# Mutations in a minibinder against a bacterial EthD domain-containing protein

The binder covered a surface of a bacterial EthD domain-containing protein where a helical stretch lies beside β-strands. The helical part offered small and aliphatic side chains interspersed with acidic ones, the strands offered a leucine and two basic residues, and a connecting loop exposed backbone groups. Nothing was tested in an assay, so all structures and effects on binding are a model's predictions.

Target sequence: MAEDSAANSQIVLNVLYNEPTDPAAFEAYYAQTHLPLVDKIAGLANAVLIKGLPNPDGSKPAFYRIAQLYFDSAEQMAASMGSPEGQAAVADLANFATGGVTVVAGTTT

Starting binder, 80 residues: SALEEFRERMRRILELAEVASDDEKDRVADLLIDLAVSLRRYVQENPDASEEMRELLQAADQVKDRYIVKAMMRRKRQQQ

A model of the two together, with the target as the first chain:
């Protein structure tokens, strides 16, 4: 019981995309160019890709998409995102994330 | 109709996915990406597209994202 939290905690890098100016262009570039760059980053333990749902009143969600990149430690995340492959993926955001992007790192509990 | 053509295209891709080897599963992800791109463009260009068409787009996006992540994680396991 006591051994299950700190030793198995993961780091999650949350990438929060605002509504892009052209969602179809966003989705094509994301799938065909951006995600292949993310695939080249070593040390990724898992990934979850999320599409925002309409709010109950039918309005657009606070974020258009969320990507969650999992790492086994803060040291691993620093190495992965600091690598040339990690830097290339971050630099590529400007090519398609026309509504802007917010990045939030956290730990699972 | 356009709906029937997109549905048939998705059906064929999913049939391939059921029998695909690991190498062919990367191709399945590519085919799903191409389908989702085409379908999203269609819905964007046709704002009066049916509810069934919009539901098909949503389904295609979900399956496409699943296969992209599967392919990515498969490659990382092979590197270990």
């Amino acid at each position: 019981m006591a051994e299950d939290s700190a030793a198995n905690s993961q780091i999650v890098l949350n990438v929060l995309y605002n509504e892009p100016t052209d969602p179809a262009a966003f989705e094509a570039y994301y799938a065909q160019t951006h995600l292949p760059l993310v695939d080249k980053i070593a040390g990724l333990a898992n990934a979850v890709l999320i599409k925002g749902l309409p709010n109950p009143d039918g309005s657009k969600p606070a974020f258009y998409r969320i990507a969650q990149l999992y790492f086994d430690s803060a040291e691993q995340m620093a190495a992965s995102m600091g690598s040339p492959e990690g830097q290339a993926a971050v630099a590529d955001l400007a090519n398609f994330a026309t509504g802007g992007v917010t990045v939030v790192a956290g730990t699972t509990t | 109709s356009a709906l029937e053509e997109f549905r048939e295209r998705m059906r064929r891709i999913l049939e391939l996915a059921e029998v695909a080897s690991d190498d062919e599963k990367d191709r399945v992800a590519d085919l799903l990406i191409d389908l989702a791109v085409s379908l999203r463009r269609y819905v964007q260009e046709n704002p009066d597209a049916s509810e069934e068409m919009r539901e098909l787009l949503q389904a295609a996006d979900q399956v496409k994202d699943r296969y992209i992540v599967k392919a990515m994680m498969r490659r990382k396991r092979q590197q270990q």

Helix 2 of the binder lay along the target from D22 to Q32. Helix 3 ran from target E27, K51 and R65, past L35 and L49, to D39 and the loop after it. Each variant was made from the reference, the best design up to that point, which was initially the starting binder.

(1) Q44R replaced a helix 2 glutamine that hydrogen-bonded to target D22. The variant was predicted to bind worse. The arginine formed a salt bridge with the same aspartate, but this pairing may not have repaid the cost of ordering a longer, more flexible side chain.

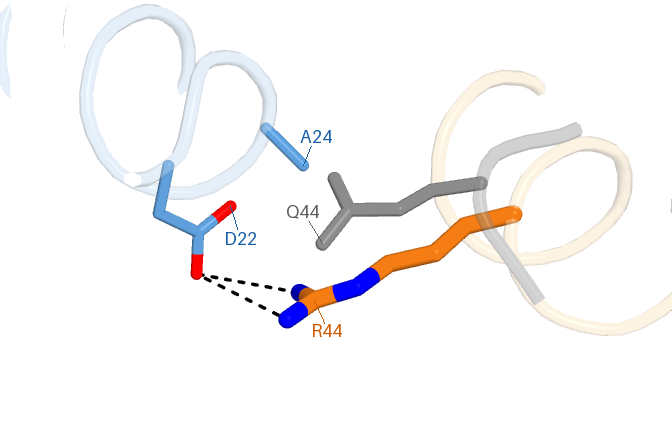
Binder Q44R beside target D22 and A24, with the old side chain in gray, the new one in orange and target residues in blue. The close-ups each come from a single predicted structure, whose polar contacts are dashed; some don't hold up in repeat predictions, and the text doesn't count them.

(2) R54K exchanged one basic residue for another at a helix 3 position with no lasting target contact. Predicted binding was essentially unchanged, and the reference was kept. The lysine also stayed clear of the target, which probably explains the indifference.

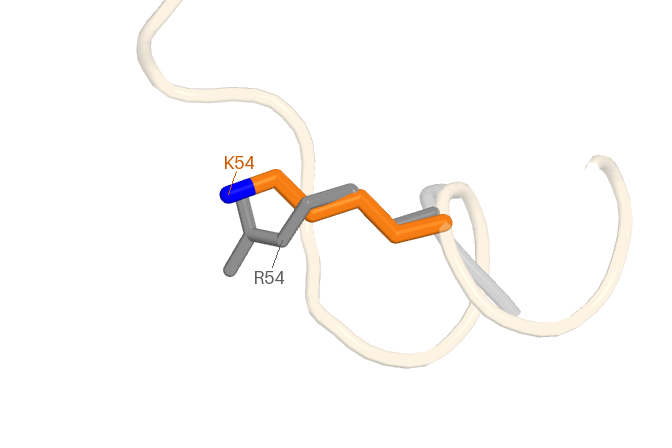
Binder R54K, with no target residue near enough to be drawn.

(3) K76R altered a lysine near the end of helix 3 that hydrogen-bonded to the backbone of target D39 and I41, formed a salt bridge with D39 and rested against L44. The variant was predicted to bind better and became the reference. The arginine kept all these interactions, and binder M72 gained contact with target L35. The broad guanidinium group may have spanned the acid and the backbone carbonyls more comfortably in this design, although its partners were the same.

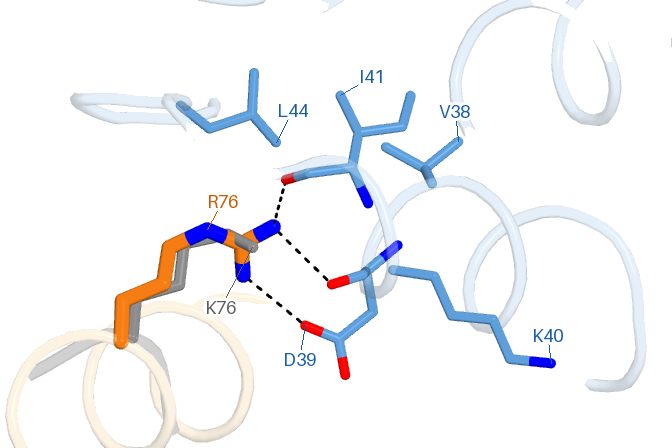
Binder K76R with target V38, D39, K40, I41 and L44.

(4) I33P put proline in place of a helix 2 isoleucine that lay against target A31 and Q32. The variant ranked far lower, and the model could not place it reliably on the target. Proline lacks the amide hydrogen needed for helical hydrogen bonding, so it probably distorted the helix as well as removing a nonpolar contact.

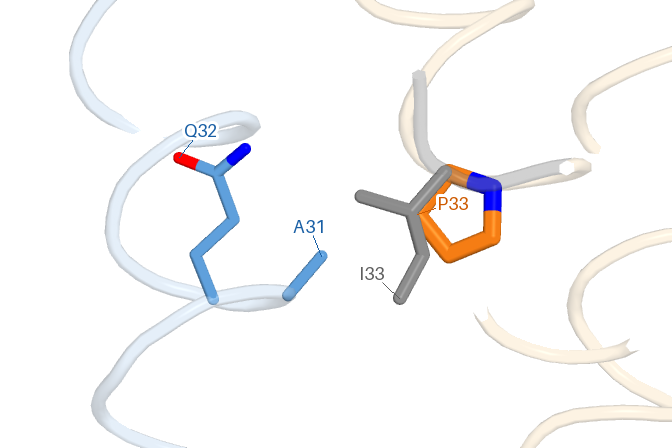
Binder I33P, overlaid on the reference pose, with target A31 and Q32.

(5) D34G and I68L changed a helix 2 aspartate that grazed target Q32 and a helix 3 isoleucine that packed against target L35. Predicted binding was greatly reduced. The binder shifted on the target, and neither new residue held a steady contact. Glycine may have loosened helix 2, or the differently branched leucine may have fitted poorly against L35; the two effects were not separated.

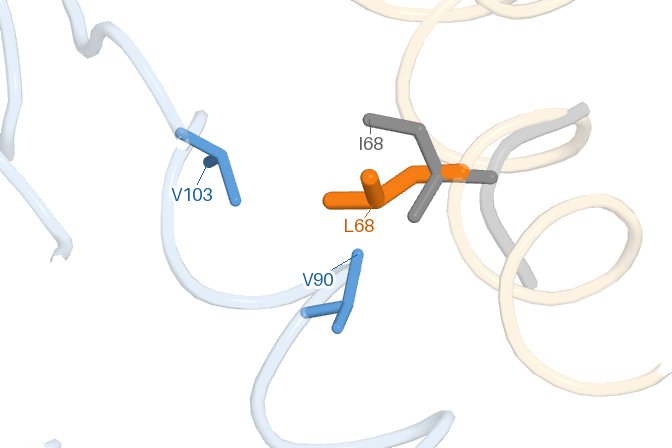
Binder I68L, with the earlier binder overlaid on the variant's pose, near target V90 and V103.

(6) V37M and V69M lengthened two valines, the first touching target A28 from helix 2 and the second touching target L49 from helix 3. The predicted effect was strongly negative. Both methionines kept those partners, and M69 also reached target A47. Binder R76 gained a hydrogen bond to the backbone of target V38, while binder M72 lost target L35. These contacts do not readily explain so large a drop, though the extra bulk may have disturbed a close fit.

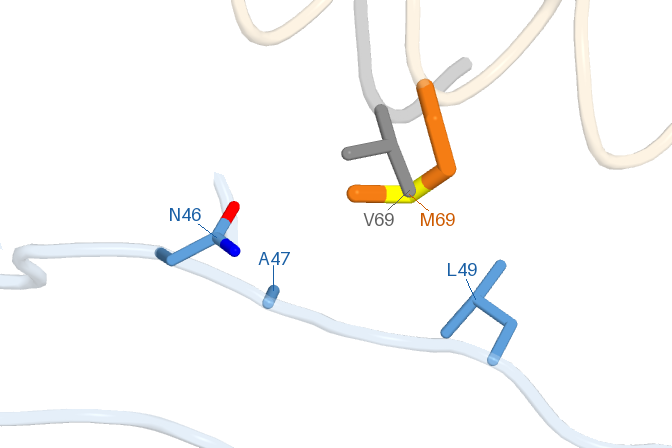
Binder V69M with target N46, A47 and L49.

(7) R75G removed a helix 3 side chain that formed a salt bridge with target D39. By the model, the variant was much less likely to bind, and no dependable binding mode emerged. Both the lost charge pair and the low helix propensity of glycine could have contributed.

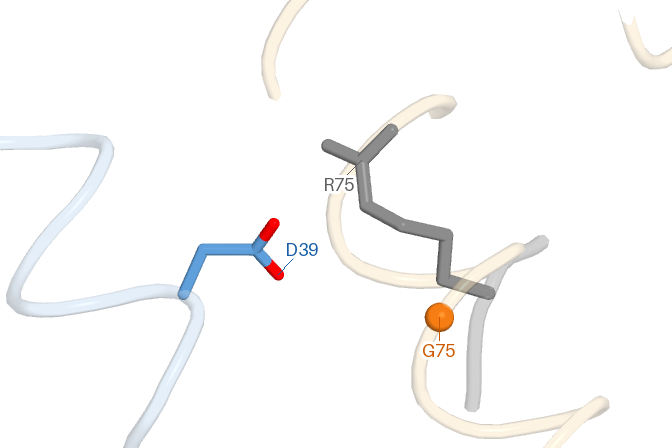
Binder R75G, overlaid on the reference pose, with target D39.

(8) I68R and R76K changed the helix 3 residues that contacted target L35 and the target segment from D39 to L44, respectively. The variant was predicted to bind far worse, and its placement was uncertain. Since the starting binder had engaged the target with K76, the likelier cause was I68R, which brought a long, charged side chain to a nonpolar contact.

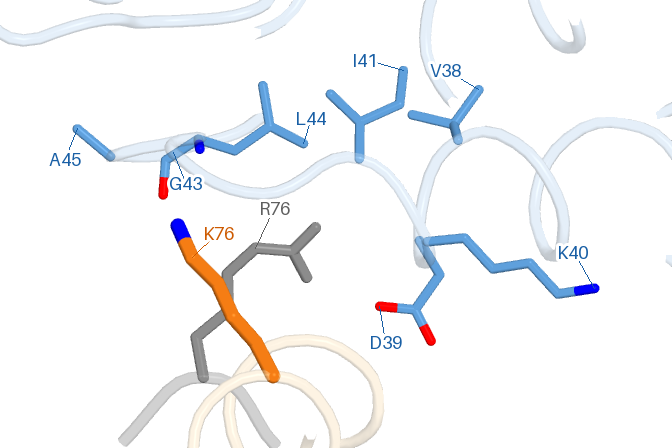
Binder R76K, overlaid on the reference pose, with target residues including D39, I41 and L44.

(9) D65A and R75M neutralized two charges on helix 3. Binder D65 had lain against target L49 and paired with target R65, while binder R75 had paired with target D39. Predicted binding was sharply reduced, with no well-defined complex. Losing salt bridges at two separate points probably left the helix poorly anchored, but the share of each mutation was unknown.

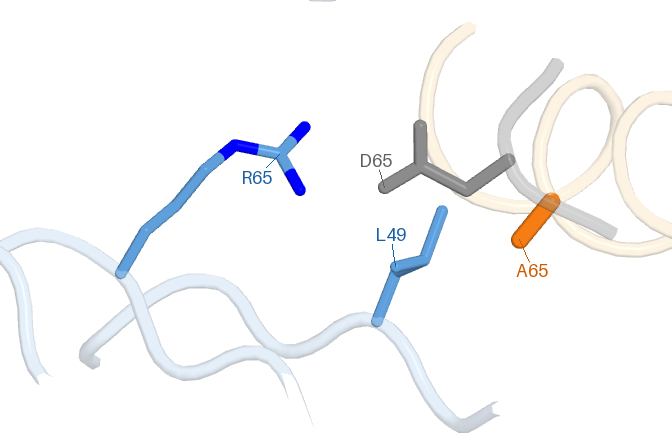
Binder D65A, overlaid on the reference pose, with target L49 and R65.

(10) R40E and Q58V were introduced together. Binder R40 on helix 2 had packed against target A24 and E27, close to the like charge of target K51, whereas Q58 on helix 3 had no stable partner. The variant was predicted to bind far better and became the reference, with K76R retained. E40 formed a salt bridge with target K51 and touched P23, A24 and E27, while V58 only brushed target L53. Along helix 2, binder V37 gained contact with target E27, binder R41 with target A24, and binder Q44 recovered its hydrogen bond to target D22. Turning repulsion into attraction at K51 was the most plausible explanation, although neither mutation was tried alone.

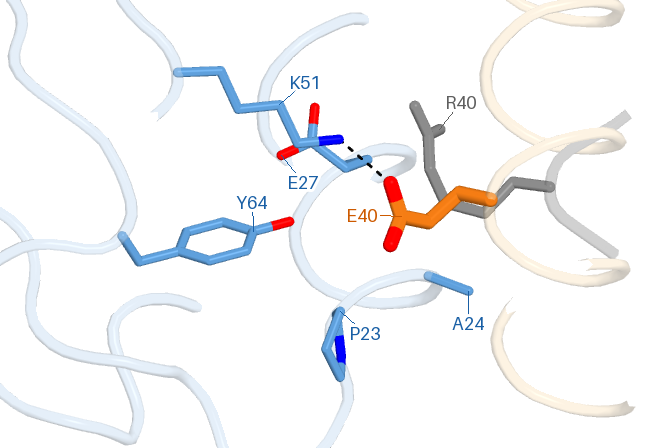
Binder R40E with target P23, A24, E27, K51 and Y64.

(11) D65P and R76V replaced the helix 3 aspartate paired with target R65 and the arginine that engaged target D39, I41 and L44. The variant ranked far lower and could not be positioned with confidence. Proline probably disrupted the helix, and valine could supply none of the arginine's side-chain hydrogen bonds; either might have been enough.

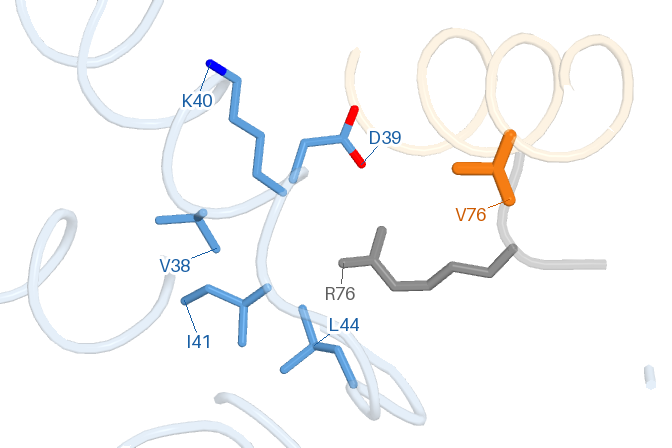
Binder R76V, overlaid on the reference pose, with target V38, D39, K40, I41 and L44.

(12) D65K reversed the charge of the binder residue lying against target L49 and paired with target R65. The predicted effect was strongly negative, and the model found no reliable arrangement of the two proteins. This single mutation showed the position to be sensitive, presumably because a salt bridge gave way to repulsion from the basic residues on the target's strands.

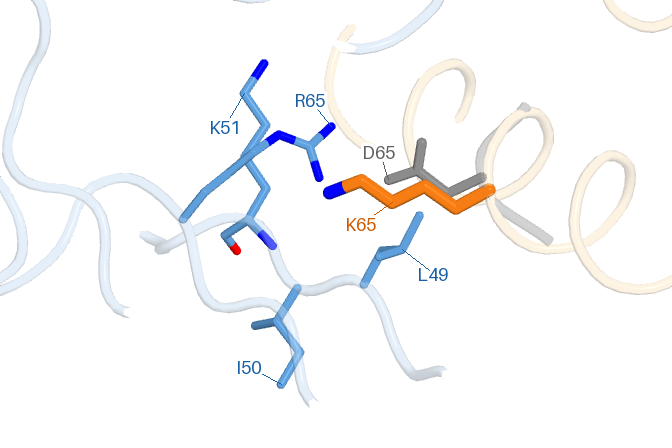
Binder D65K, overlaid on the reference pose, with target L49, I50, K51 and R65.

(13) M72K and R76M moved a positive charge one turn back along helix 3. Binder M72 had rested on target D39, and R76 had bonded to that acid and the adjoining backbone. The variant was predicted to bind much worse. K72 hydrogen-bonded to the backbone of target V38, D39 and I41 but made no salt bridge, and M76 kept only the contact with target L44. Binder K64 also lost its pairing with target E27. The new backbone bonds apparently could not compensate for what was lost.

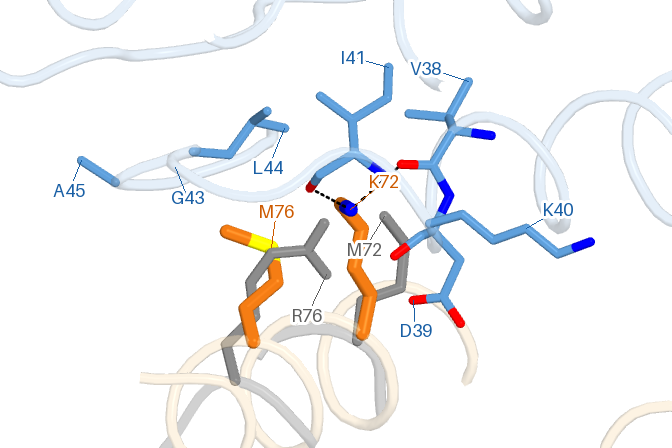
Binder M72K and R76M with target residues including V38, D39, I41 and L44.

(14) R75K substituted lysine for a helix 3 arginine paired with target D39. The variant ranked about level with the reference and was not carried forward. The salt bridge persisted, suggesting that either basic side chain could serve here, where glycine had not.

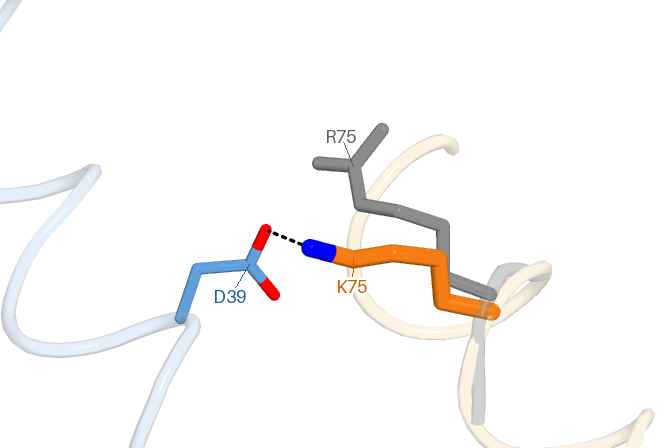
Binder R75K with target D39.

(15) E40I and R76K changed the helix 2 glutamate paired with target K51 and the helix 3 arginine at target D39, I41 and L44. Predicted binding was reduced. I40 still touched target P23, A24 and E27 but could form no salt bridge, and binder D61 stopped packing against target K51. K76 reproduced the arginine's contacts, so the missing negative charge at position 40 seemed the likelier cause.

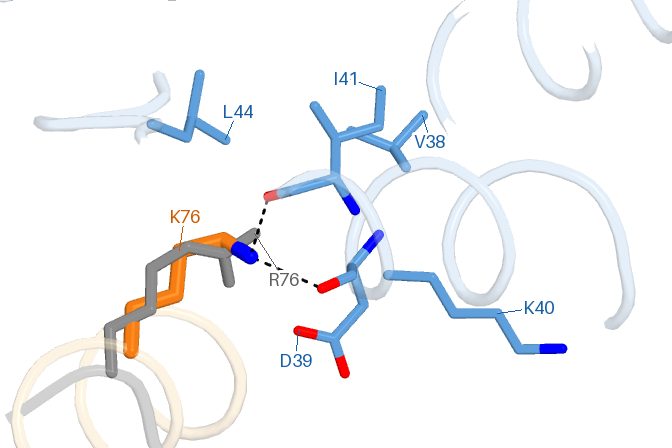
Binder R76K with target V38, D39, K40, I41 and L44.

(16) E40R and R77D reversed two binder charges, one paired with target K51 and the other in marginal contact with target M1. By the model, the variant was far less likely to bind. R40 again sat near the positive K51, and D77 had no steady partner. Binder V37 lost contact with target E27, and binder R41 and Q44 lost theirs with target A24. This largely mirrored variant 10 and was consistent with repulsion loosening helix 2, although R77D may have added to the loss.

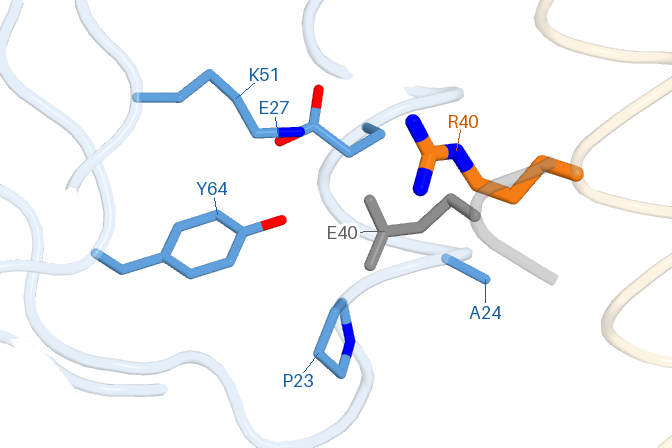
Binder E40R with target P23, A24, E27, K51 and Y64.

(17) D65E and M72H lengthened the helix 3 acid that contacted target L49 and R65 and replaced the methionine on target D39. The variant ranked much lower. E65 kept both partners but came near the like charge of target E27, and H72 touched target P36 and D39. Binder M73 lost target N46, and binder R76 lost both its salt bridge and its backbone hydrogen bond to target D39. Repulsion at the longer acid, displacement of the helix end by the histidine ring, or both may have been responsible.

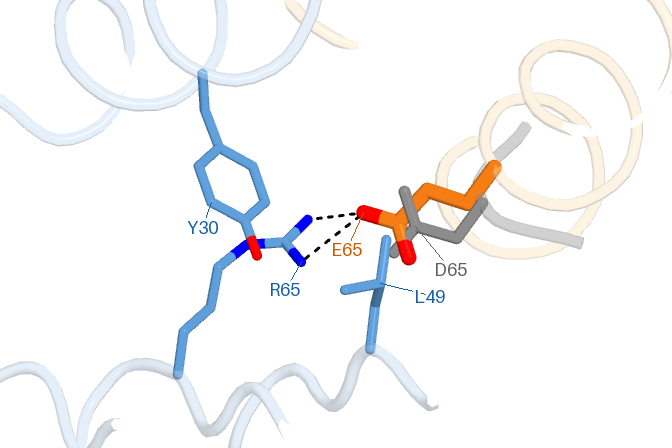
Binder D65E with target Y30, L49 and R65.

(18) R41F and D61I made two charged positions nonpolar. Binder R41 on helix 2 had touched target A24, and D61 on helix 3 had paired with target K51 while lying near the acidic target E27. Predicted binding was about the same, and the reference stood. F41 packed against target A24 and I61 against target K51. Binder V37 and K64 lost their contacts with target E27, and binder E40 no longer touched target P23. Relief of repulsion and added nonpolar surface may have offset the lost salt bridges, or the two mutations may have cancelled each other.

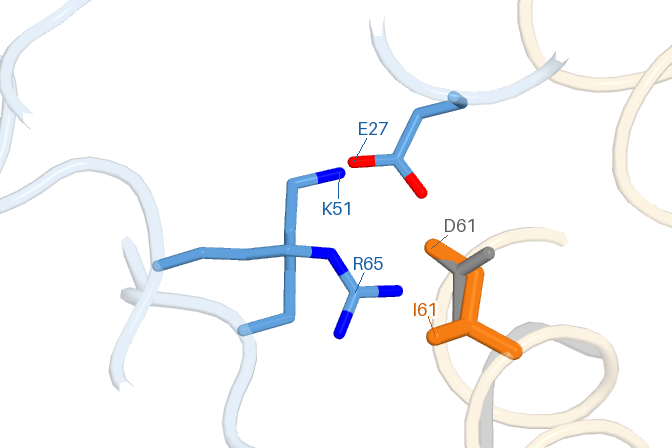
Binder D61I with target E27, K51 and R65.

(19) R76K, on its own, replaced the binder arginine that engaged target D39, I41 and L44. The predicted effect was neutral, and the arginine was retained. The lysine kept the backbone hydrogen bonds and the L44 contact but not the salt bridge, and binder M73 gained contact with target L44. The advantage of arginine in variant 3 therefore seemed to depend on the rest of the interface. The result also pointed to E40I as the main source of the loss in variant 15.

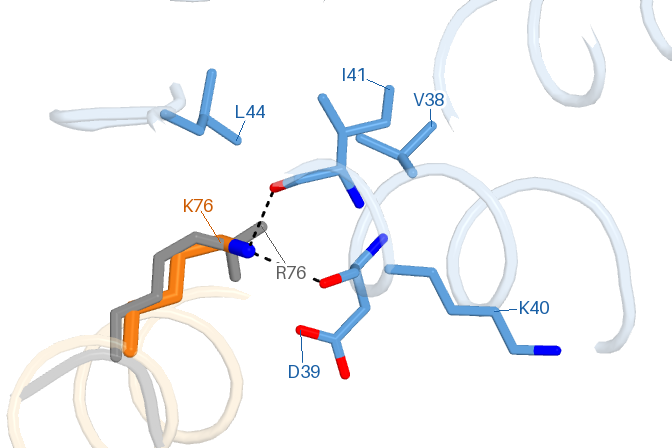
Binder R76K beside target V38, D39, K40, I41 and L44.

The best design was variant 10, which carried R40E, Q58V and K76R. It was predicted to bind far better than the starting binder, and its interface was modelled with confidence.

Final binder sequence: SALEEFRERMRRILELAEVASDDEKDRVADLLIDLAVSLERYVQENPDASEEMRELLVAADQVKDRYIVKAMMRRRRQQQ

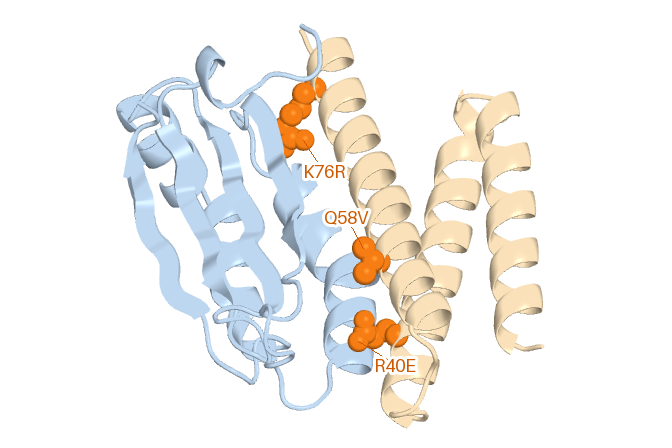
The final complex, with the target in pale blue, the binder in pale orange and side chains that differ from the start as orange spheres.

Overall, the predictions favored a binder that complemented the charges at both ends of the site. Opposite the target's basic strand residues they favored acids, with glutamate at binder position 40 for target K51 and aspartate at position 65 for target R65. Opposite target D39 they favored basic residues at binder positions 75 and 76, the latter also donating hydrogen bonds to the target backbone. Arginine or lysine served at either, with arginine at 76 ranking the same or higher. Glutamine was preferred to arginine at binder position 44, whereas position 54 tolerated lysine and positions 41 and 61 together tolerated nonpolar residues.

Between the charged sites, the predictions favored keeping binder I33, V37, I68, V69 and M72 against target A28, A31, L35, L49 and the side of D39, although most of these binder residues were changed only alongside another mutation. The changes to avoid, by the model, were positive charge facing target K51, R65 or L35, loss of the basic residues near target D39, extra bulk at the two valines together, and proline or glycine within the contacting helices.